# Minibinder mutations against a gp18 domain-containing protein

The target was a cyanophage baseplate Pam3 plug gp18 domain-containing protein from Bacillales, possibly just one domain of it. Its binding site spanned a patch of β-strands and the adjoining loops.

Target sequence: MHIEIIKEEIPYRFEMELAKELFTFEVHYNKRYDFFTIGIEKDGQVIVVGEKVVLDSPLFYALNDKRLPKVTITPKDNSGSETRITFENLGETVLLEIGGLL

Starting minibinder, 85 residues: MKGYTYEELKGLLKAFKELKKLLKKKDLKAAQKLVNDDLGSYQYDIYRIFKSGKASEEEIKIALKNADKFIKEIKKLIKEKEKKQ

The two are predicted to dock like this:
Amino acid sequence: MHIEIIKEEIPYRFEMELAKELFTFEVHYNKRYDFFTIGIEKDGQVIVVGEKVVLDSPLFYALNDKRLPKVTITPKDNSGSETRITFENLGETVLLEIGGLL
Amino acid sequence: MKGYTYEELKGLLKAFKELKKLLKKKDLKAAQKLVNDDLGSYQYDIYRIFKSGKASEEEIKIALKNADKFIKEIKKLIKEKEKKQ
């Protein structure tokens, strides 16, 4: 299971239910350095802003905020050959994979 | 702000400082372009304000406050990376 990013619509917001809780995500792209960021809100409250999406690095990892999703979200390369996330490979060889309950 | 490089942080710091200047001058078209081009990691509230190409005085005040908050965080991270050098 993964989160689908519609690159042509960035920046945009979408809602998603994770472990029976509803979250709002916001996706941005930094053209100067070619990277994506994700913001997350719950119940109208901003929890995280500008979380850089980094290959093999779980989003919001080590943040000690109980409002965060109770699942892991990790950008994973499914090709075996990518070294970083780029505009071209996100949604293609690199997917935001949803893991188990935390 | 994990995973940001030193150069990315310095670039973001410069961009947020420029955003503040543009907001104080009420140059909202330039602010919108700067947010879209250089502050893709910036808070959604700033983007929402400039999506329409207009902003109230209260919206500009909020954007300035948010920019100040982010500048403080970026400066802290830059200092941490400089200590490791």

All structures and binding effects described here were computed, and none was measured.

On the strands, the target presented Glu26, His28, Asn30, Phe35 and Thr37. Its loops added Pro11, Arg32, Tyr33 and a stretch that included Val49, Gly50, Glu51 and Lys52. The binder's N-terminal loop and first helix lay against Tyr33, Phe35 and that stretch, while the end of its second helix, the following loop and its third helix covered the region around His28. Each candidate was built on the current lead, initially the starting design, and compared with it.

## Glu8 to Gln, Gly40 to Val and Ser41 to Phe

The variant combining Glu8 to Gln, Gly40 to Val and Ser41 to Phe was predicted to lose a great deal of affinity and was set aside. In the starting design, binder Glu8 lay against target Tyr33 and Phe35 and formed a salt bridge with Lys52. The backbone of binder Gly40 hydrogen-bonded to target His28, and binder Ser41 rested on target Thr37.

The variant could not be placed reliably on the target, so its contacts were unknown. Glutamine cannot form a salt bridge, and valine and phenylalanine may have crowded a close-fitting loop, but no single mutation could be blamed.

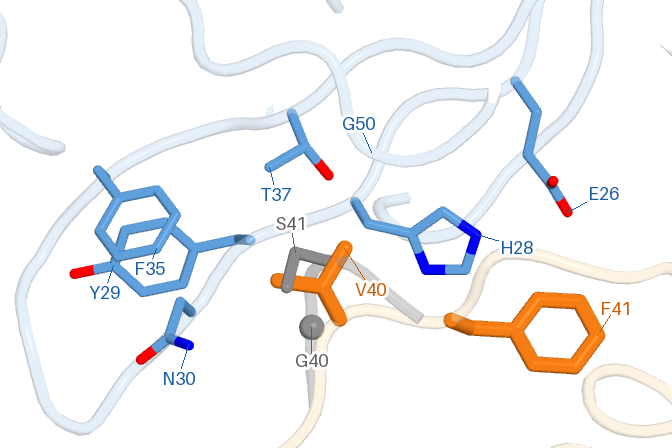
Binder Ser41 to Phe and Gly40 to Val, laid onto the earlier pose near target His28, Phe35 and Thr37, with old side chains gray, new ones orange and target residues blue. Dashes in these pictures mark polar contacts in a single prediction; the description keeps to bonds found in a majority of the models.

## Gly3 to Ser

With Gly3 to Ser in place, the modelled binder held the target about as well as before, and glycine was retained. Its backbone hydrogen bond to target Lys52 gave way to serine packing against the same residue. Next door, binder Lys2 lost its salt bridge to target Glu51 and its hydrogen bonds to Ser57 and the Pro58 backbone. Either the new packing compensated, or those bonds at the chain end were worth little.

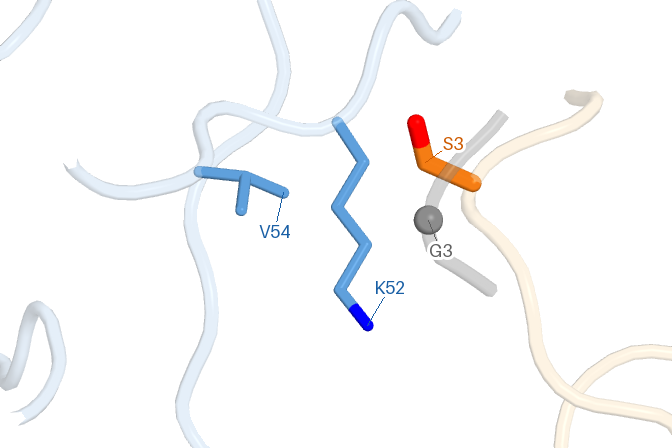
Binder Gly3 to Ser beside target Lys52 and Val54.

## Asp38 to Asn

Asp38 to Asn was computed to be affinity-neutral and was not adopted. Asparagine preserved the backbone hydrogen bond to target Asn30 but gave up the salt bridge to Arg32, while binder Tyr42 came to rest on target Gly50. The charge pair seemed dispensable, as often happens when water competes for both partners.

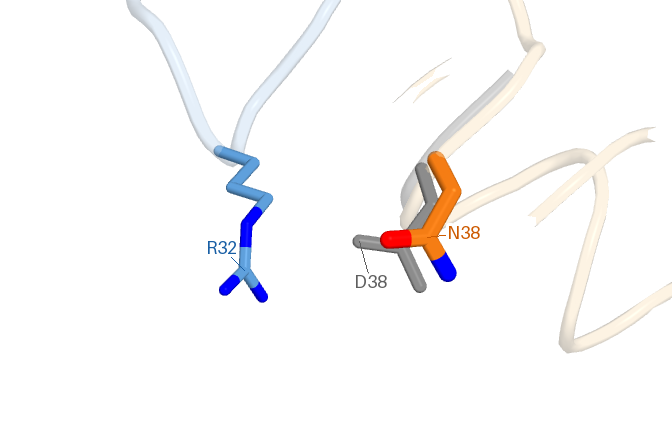
Binder Asp38 to Asn beside target Arg32.

## Asn36 to Ser, Gln43 to Met and Tyr47 to Glu

The variant carrying Asn36 to Ser, Gln43 to Met and Tyr47 to Glu showed a large predicted gain in affinity and became the current lead. Binder positions 36 and 43 made no lasting target contact before or after. Tyr47, in the third helix, had packed against target Pro11 and His28, and the glutamate did not replace those contacts.

What improved was the nearby loop, where binder Ser41 gained a hydrogen bond to target Thr37 and binder Tyr42 settled on target Gly50. The loop may have seated better, although this candidate alone could not show which mutation was responsible.

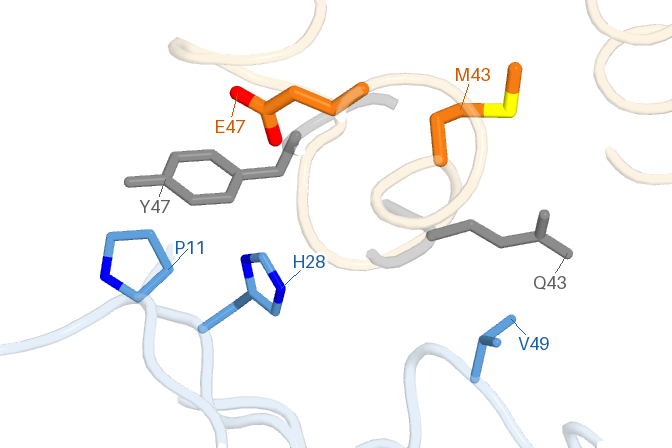
Binder Tyr47 to Glu and Gln43 to Met, with target Pro11, His28 and Val49.

## Glu47 to Tyr

With Glu47 to Tyr restoring the original residue, the binder was expected to bind far more weakly, so glutamate stayed. Neither side chain touched the target consistently in this background, but binder Ser41 lost its packing on target Thr37. The reversion showed that position 47 mattered to the preceding gain. An indirect effect on how the binder sat was plausible, though the contacts did not explain so large a change.

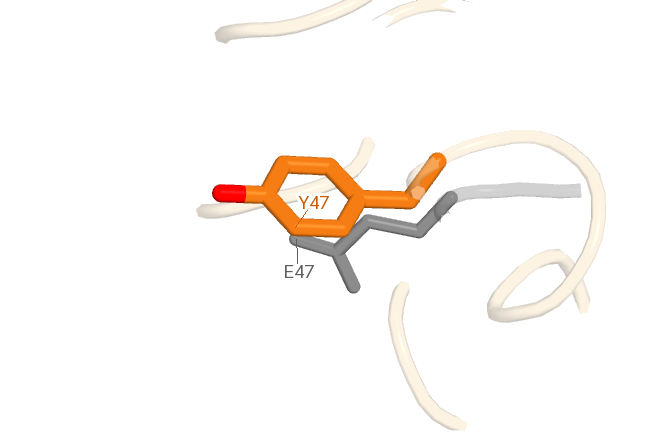
Binder Glu47 to Tyr, with no target residue close enough to be drawn.

## Tyr44 to Asn

Tyr44 to Asn was predicted to be neutral for affinity, and the lead kept its tyrosine. That ring, in the third helix, lay against target Glu26 and His28. Asparagine lost His28 but still touched Glu26 and hydrogen-bonded to it, so a polar bond apparently made up for the smaller packing surface.

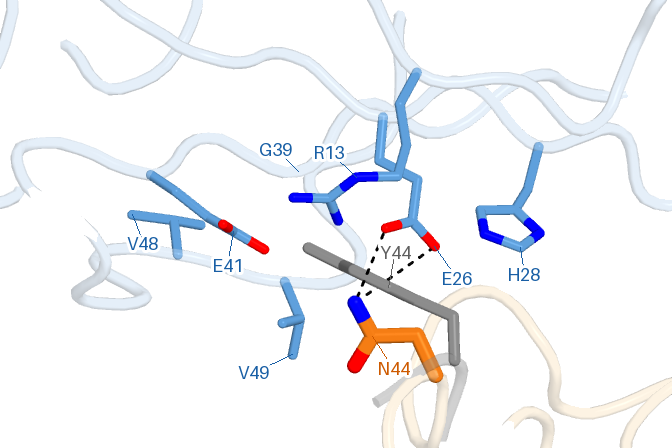
Binder Tyr44 to Asn near target Arg13, Glu26 and His28.

## Gly3 to Asn

The Gly3 to Asn variant lost affinity in the model and was dropped. Asparagine kept the backbone hydrogen bond to target Lys52, packed against Lys52 and Val54, and hydrogen-bonded to Ser57. The backbone of binder Glu7 also bonded to target Tyr33.

However, binder Lys2 lost its bond to the target Pro58 backbone, binder Ser41 stopped packing on target Thr37, and binder Asp45 approached the like-charged target Glu41. Since serine had been tolerated here, the larger asparagine may have improved its own fit while displacing the rest of the binder.

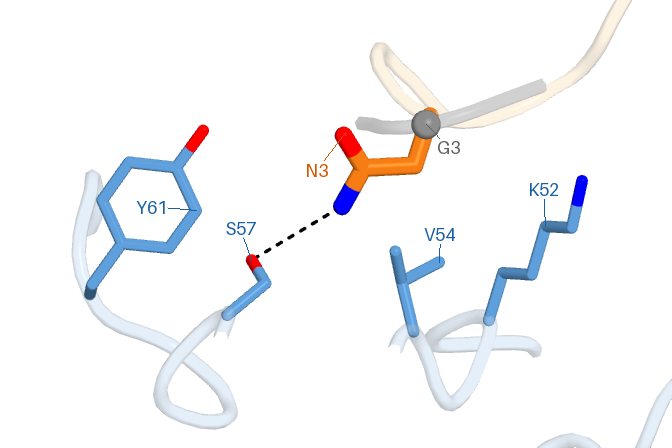
Binder Gly3 to Asn among target Lys52, Val54, Ser57 and Tyr61.

## Lys2 to Leu, Glu7 to Val and Ser41 to Thr

With Lys2 to Leu, Glu7 to Val and Ser41 to Thr together, predicted binding was much weaker, and the lead stood. Leucine could not reproduce the lysine's hydrogen bonds to target Ser57 and the Pro58 backbone, and only grazed Ala62. Valine packed on target Tyr33, which the glutamate had merely brushed. Threonine kept the serine's contacts with target His28 and Thr37 and added packing and a hydrogen bond at Gly50.

The lost polar bonds or a branched residue in the loop could have been costly, but these effects could not be separated.

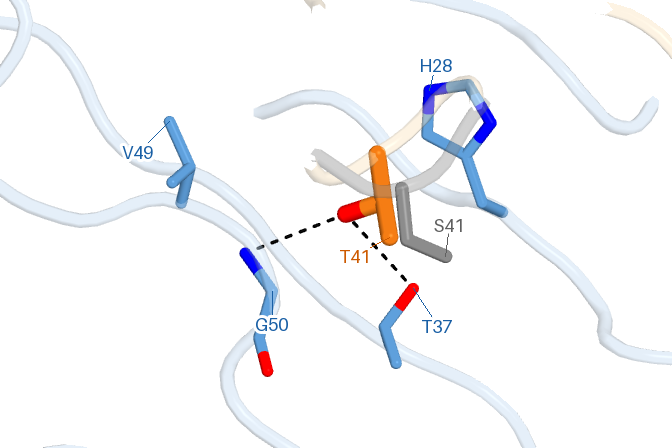
Binder Ser41 to Thr among target His28, Thr37, Val49 and Gly50.

## Tyr4 to Phe, Glu7 to Arg and Phe70 to Leu

The combination of Tyr4 to Phe, Glu7 to Arg and Phe70 to Leu was computed to reduce affinity sharply and was discarded. Phe4 still packed on target Phe35 and Lys52 but lacked the hydroxyl that had bonded to the Gly50 backbone. Arg7 lay on target Tyr33, and Leu70, in the fourth helix, lost the phenylalanine's contact with target Val49.

Elsewhere, binder Tyr42 bonded to the target Gly50 backbone and binder Tyr44 reached target Glu41 and Val46, while binder Ser41 lost its packing on target Thr37. This suggested a shifted interface, with no one mutation clearly at fault.

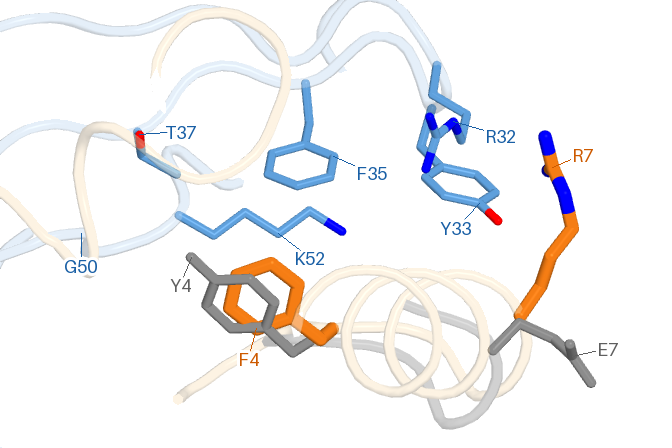
Binder Tyr4 to Phe and Glu7 to Arg near target Tyr33, Phe35, Gly50 and Lys52.

## Tyr42 to Met

The Tyr42 to Met variant suffered a large predicted loss of affinity, so tyrosine was kept. Its ring had rested on target Gly50, whereas methionine found no stable contact. A new backbone hydrogen bond from binder Ser41 to target His28 did not compensate. Glycine leaves the main chain exposed, which probably suited a flat ring better than a flexible side chain.

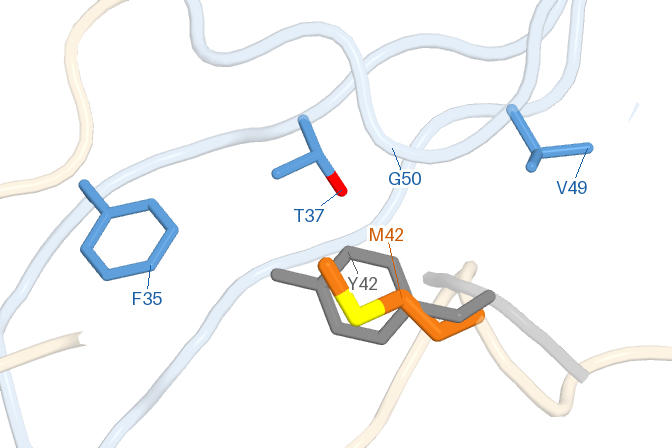
Binder Tyr42 to Met near target Phe35, Thr37, Val49 and Gly50.

## Gly40 to Gln, Arg48 to Pro and Phe70 to Lys

With Gly40 to Gln, Arg48 to Pro and Phe70 to Lys in place, the modelled binder bound less well and was not pursued. Gln40 traded the glycine's backbone bond to target His28 for packing on Pro11 and His28 and a bond to the Tyr29 backbone. Pro48 removed a positive charge near target Arg13, though proline can disrupt a helix, and Lys70 lost the contact with target Val49.

Binder Met43 reached target Pro11, but binder Ser41 lost its hydrogen bond to target Thr37 and binder Tyr42 left target Gly50. Together, the mutations appeared to unseat the loop.

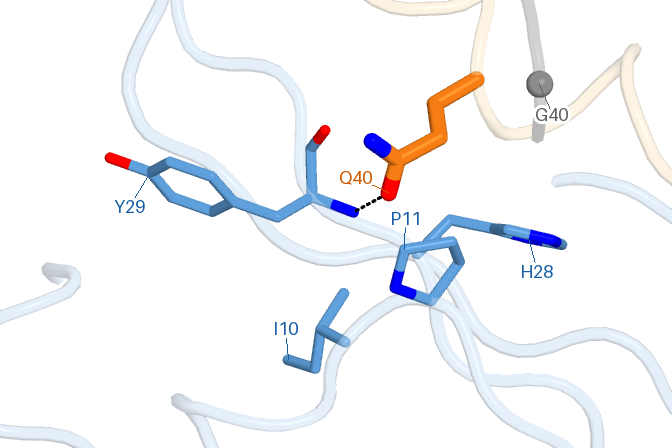
Binder Gly40 to Gln near target Ile10, Pro11, His28 and Tyr29.

## Ser41 to Asp

Ser41 to Asp lowered the computed affinity, and serine remained. Aspartate kept the packing on target His28 and Thr37 and the hydrogen bond to Thr37, and also touched Gly50. The likely cost was removing water from a carboxylate that had no salt-bridge partner. Binder Glu47 also came close to target Glu26, a potentially repulsive pairing.

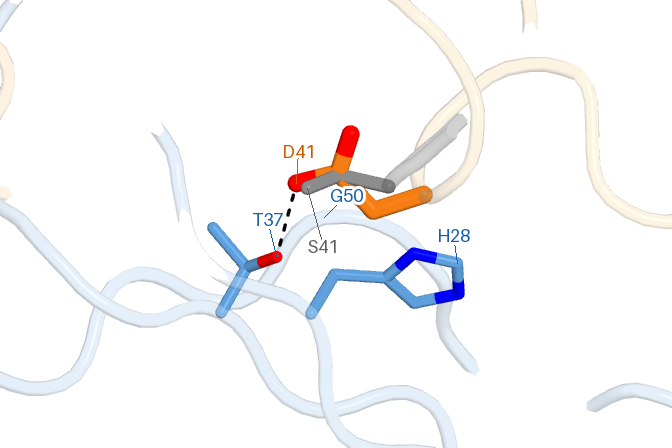
Binder Ser41 to Asp among target His28, Thr37 and Gly50.

## Tyr4 to Gln, Tyr44 to Gly and Arg48 to Lys

The variant with Tyr4 to Gln, Tyr44 to Gly and Arg48 to Lys was predicted to lose much of its affinity and was rejected. Gln4 kept the hydrogen bond to the target Gly50 backbone but lost the packing on Phe35 and Lys52. Gly44 gave up target Glu26 and His28, and Lys48 no longer approached target Arg13.

Binder Lys2 moved from target Pro58 to Glu51, Lys52 and Tyr61, binder Gly3 lost its bond to target Lys52, and binder Ser41 stopped packing on target Thr37. Removing both aromatic rings was a plausible cause, although their shares were unresolved.

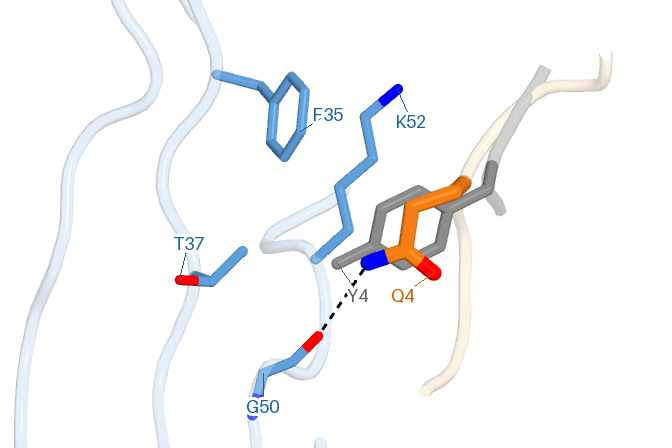
Binder Tyr4 to Gln near target Phe35, Thr37, Gly50 and Lys52.

## Gly40 to Ser

With Gly40 to Ser in place, the binder was expected to bind better, and this candidate became the current lead. A side-chain hydrogen bond to target His28 replaced the backbone one, and the gain came despite binder Phe70 losing contact with target Val49. Serine probably offered the imidazole a polar partner with little added bulk, and it may also have stiffened the loop. Valine and glutamine had appeared here only alongside other mutations, so a size limit remained an inference.

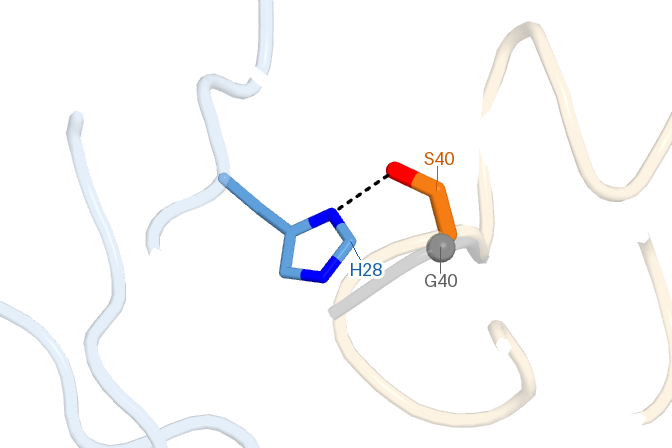
Binder Gly40 to Ser beside target His28.

## Asp37 to Glu

Asp37 to Glu was neutral in the predictions and was not carried forward. Neither residue, in the binder's second helix, held a contact with the target, and the longer side chain preserved the charge.

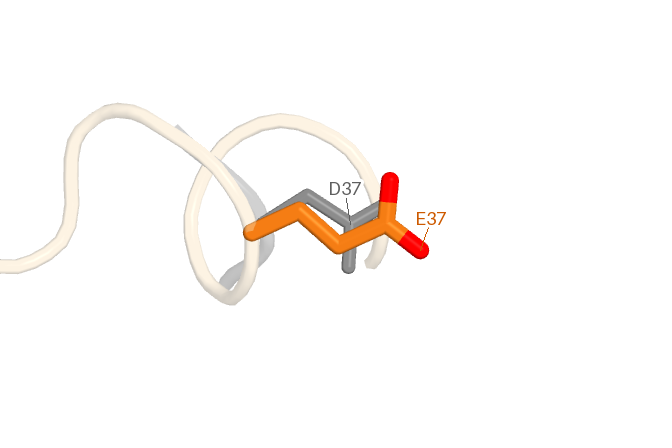
Binder Asp37 to Glu, with no target residue near enough to be shown.

## Glu7 to Leu

The Glu7 to Leu variant kept about the same predicted affinity, leaving the lead unchanged. Leucine packed against target Tyr33, which glutamate had only grazed, and binder Phe70 regained target Val49. As with valine and arginine in the earlier combinations, reaching Tyr33 from this position brought no evident benefit.

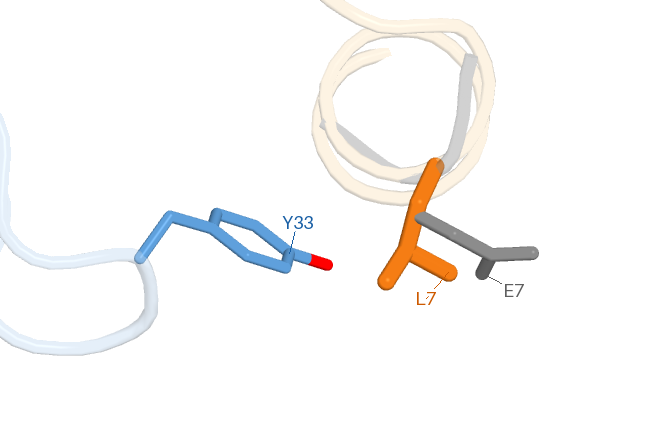
Binder Glu7 to Leu beside target Tyr33.

## The resulting design

The best design carried Asn36 to Ser, Gly40 to Ser, Gln43 to Met and Tyr47 to Glu. It was predicted to bind far better than the starting design, with a confidently modelled interface.

Final sequence: MKGYTYEELKGLLKAFKELKKLLKKKDLKAAQKLVSDDLSSYMYDIERIFKSGKASEEEIKIALKNADKFIKEIKKLIKEKEKKQ

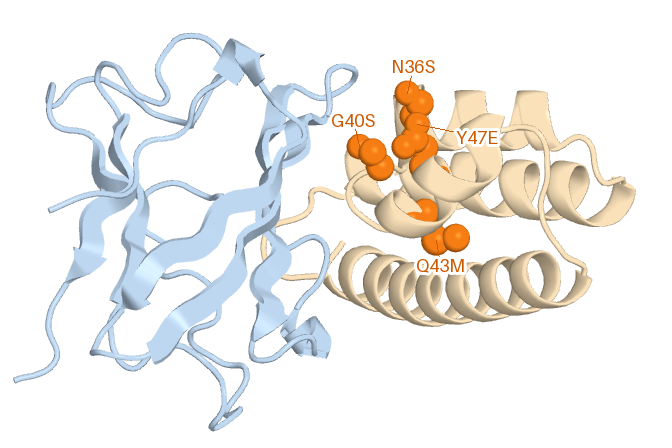
The final complex, with the target pale blue, the binder pale orange and side chains that differ from the start as orange spheres.

## What this target wants from a binder

The predictions favored a close-fitting binder loop with small, uncharged hydroxyl side chains: Ser40 bonding to target His28 and Ser41 to target Thr37. Beside them, they favored the ring of binder Tyr42 over target Val49 and Gly50. At binder position 47, glutamate was strongly preferred to tyrosine despite making no lasting contact.

At the N-terminal end, binder Tyr4 supplied both a ring for target Phe35 and Lys52 and a hydroxyl for the Gly50 backbone. Binder Glu8 paired with target Lys52, and binder Lys2 made polar contacts around target Glu51 and Ser57. These seemed worth keeping, although they were changed only in combinations. Position 3 suited glycine or serine, while positions 7, 37, 38 and 44 each tolerated an alternative.

The predictions argued against aspartate at binder position 41, methionine at 42, asparagine at 3 and, more tentatively, bulk at 40 and 41. Extra local contacts often brought no gain, and most candidates with weaker predicted binding had disturbed binder Ser41 or Tyr42, so the seating of that loop was the feature most worth protecting.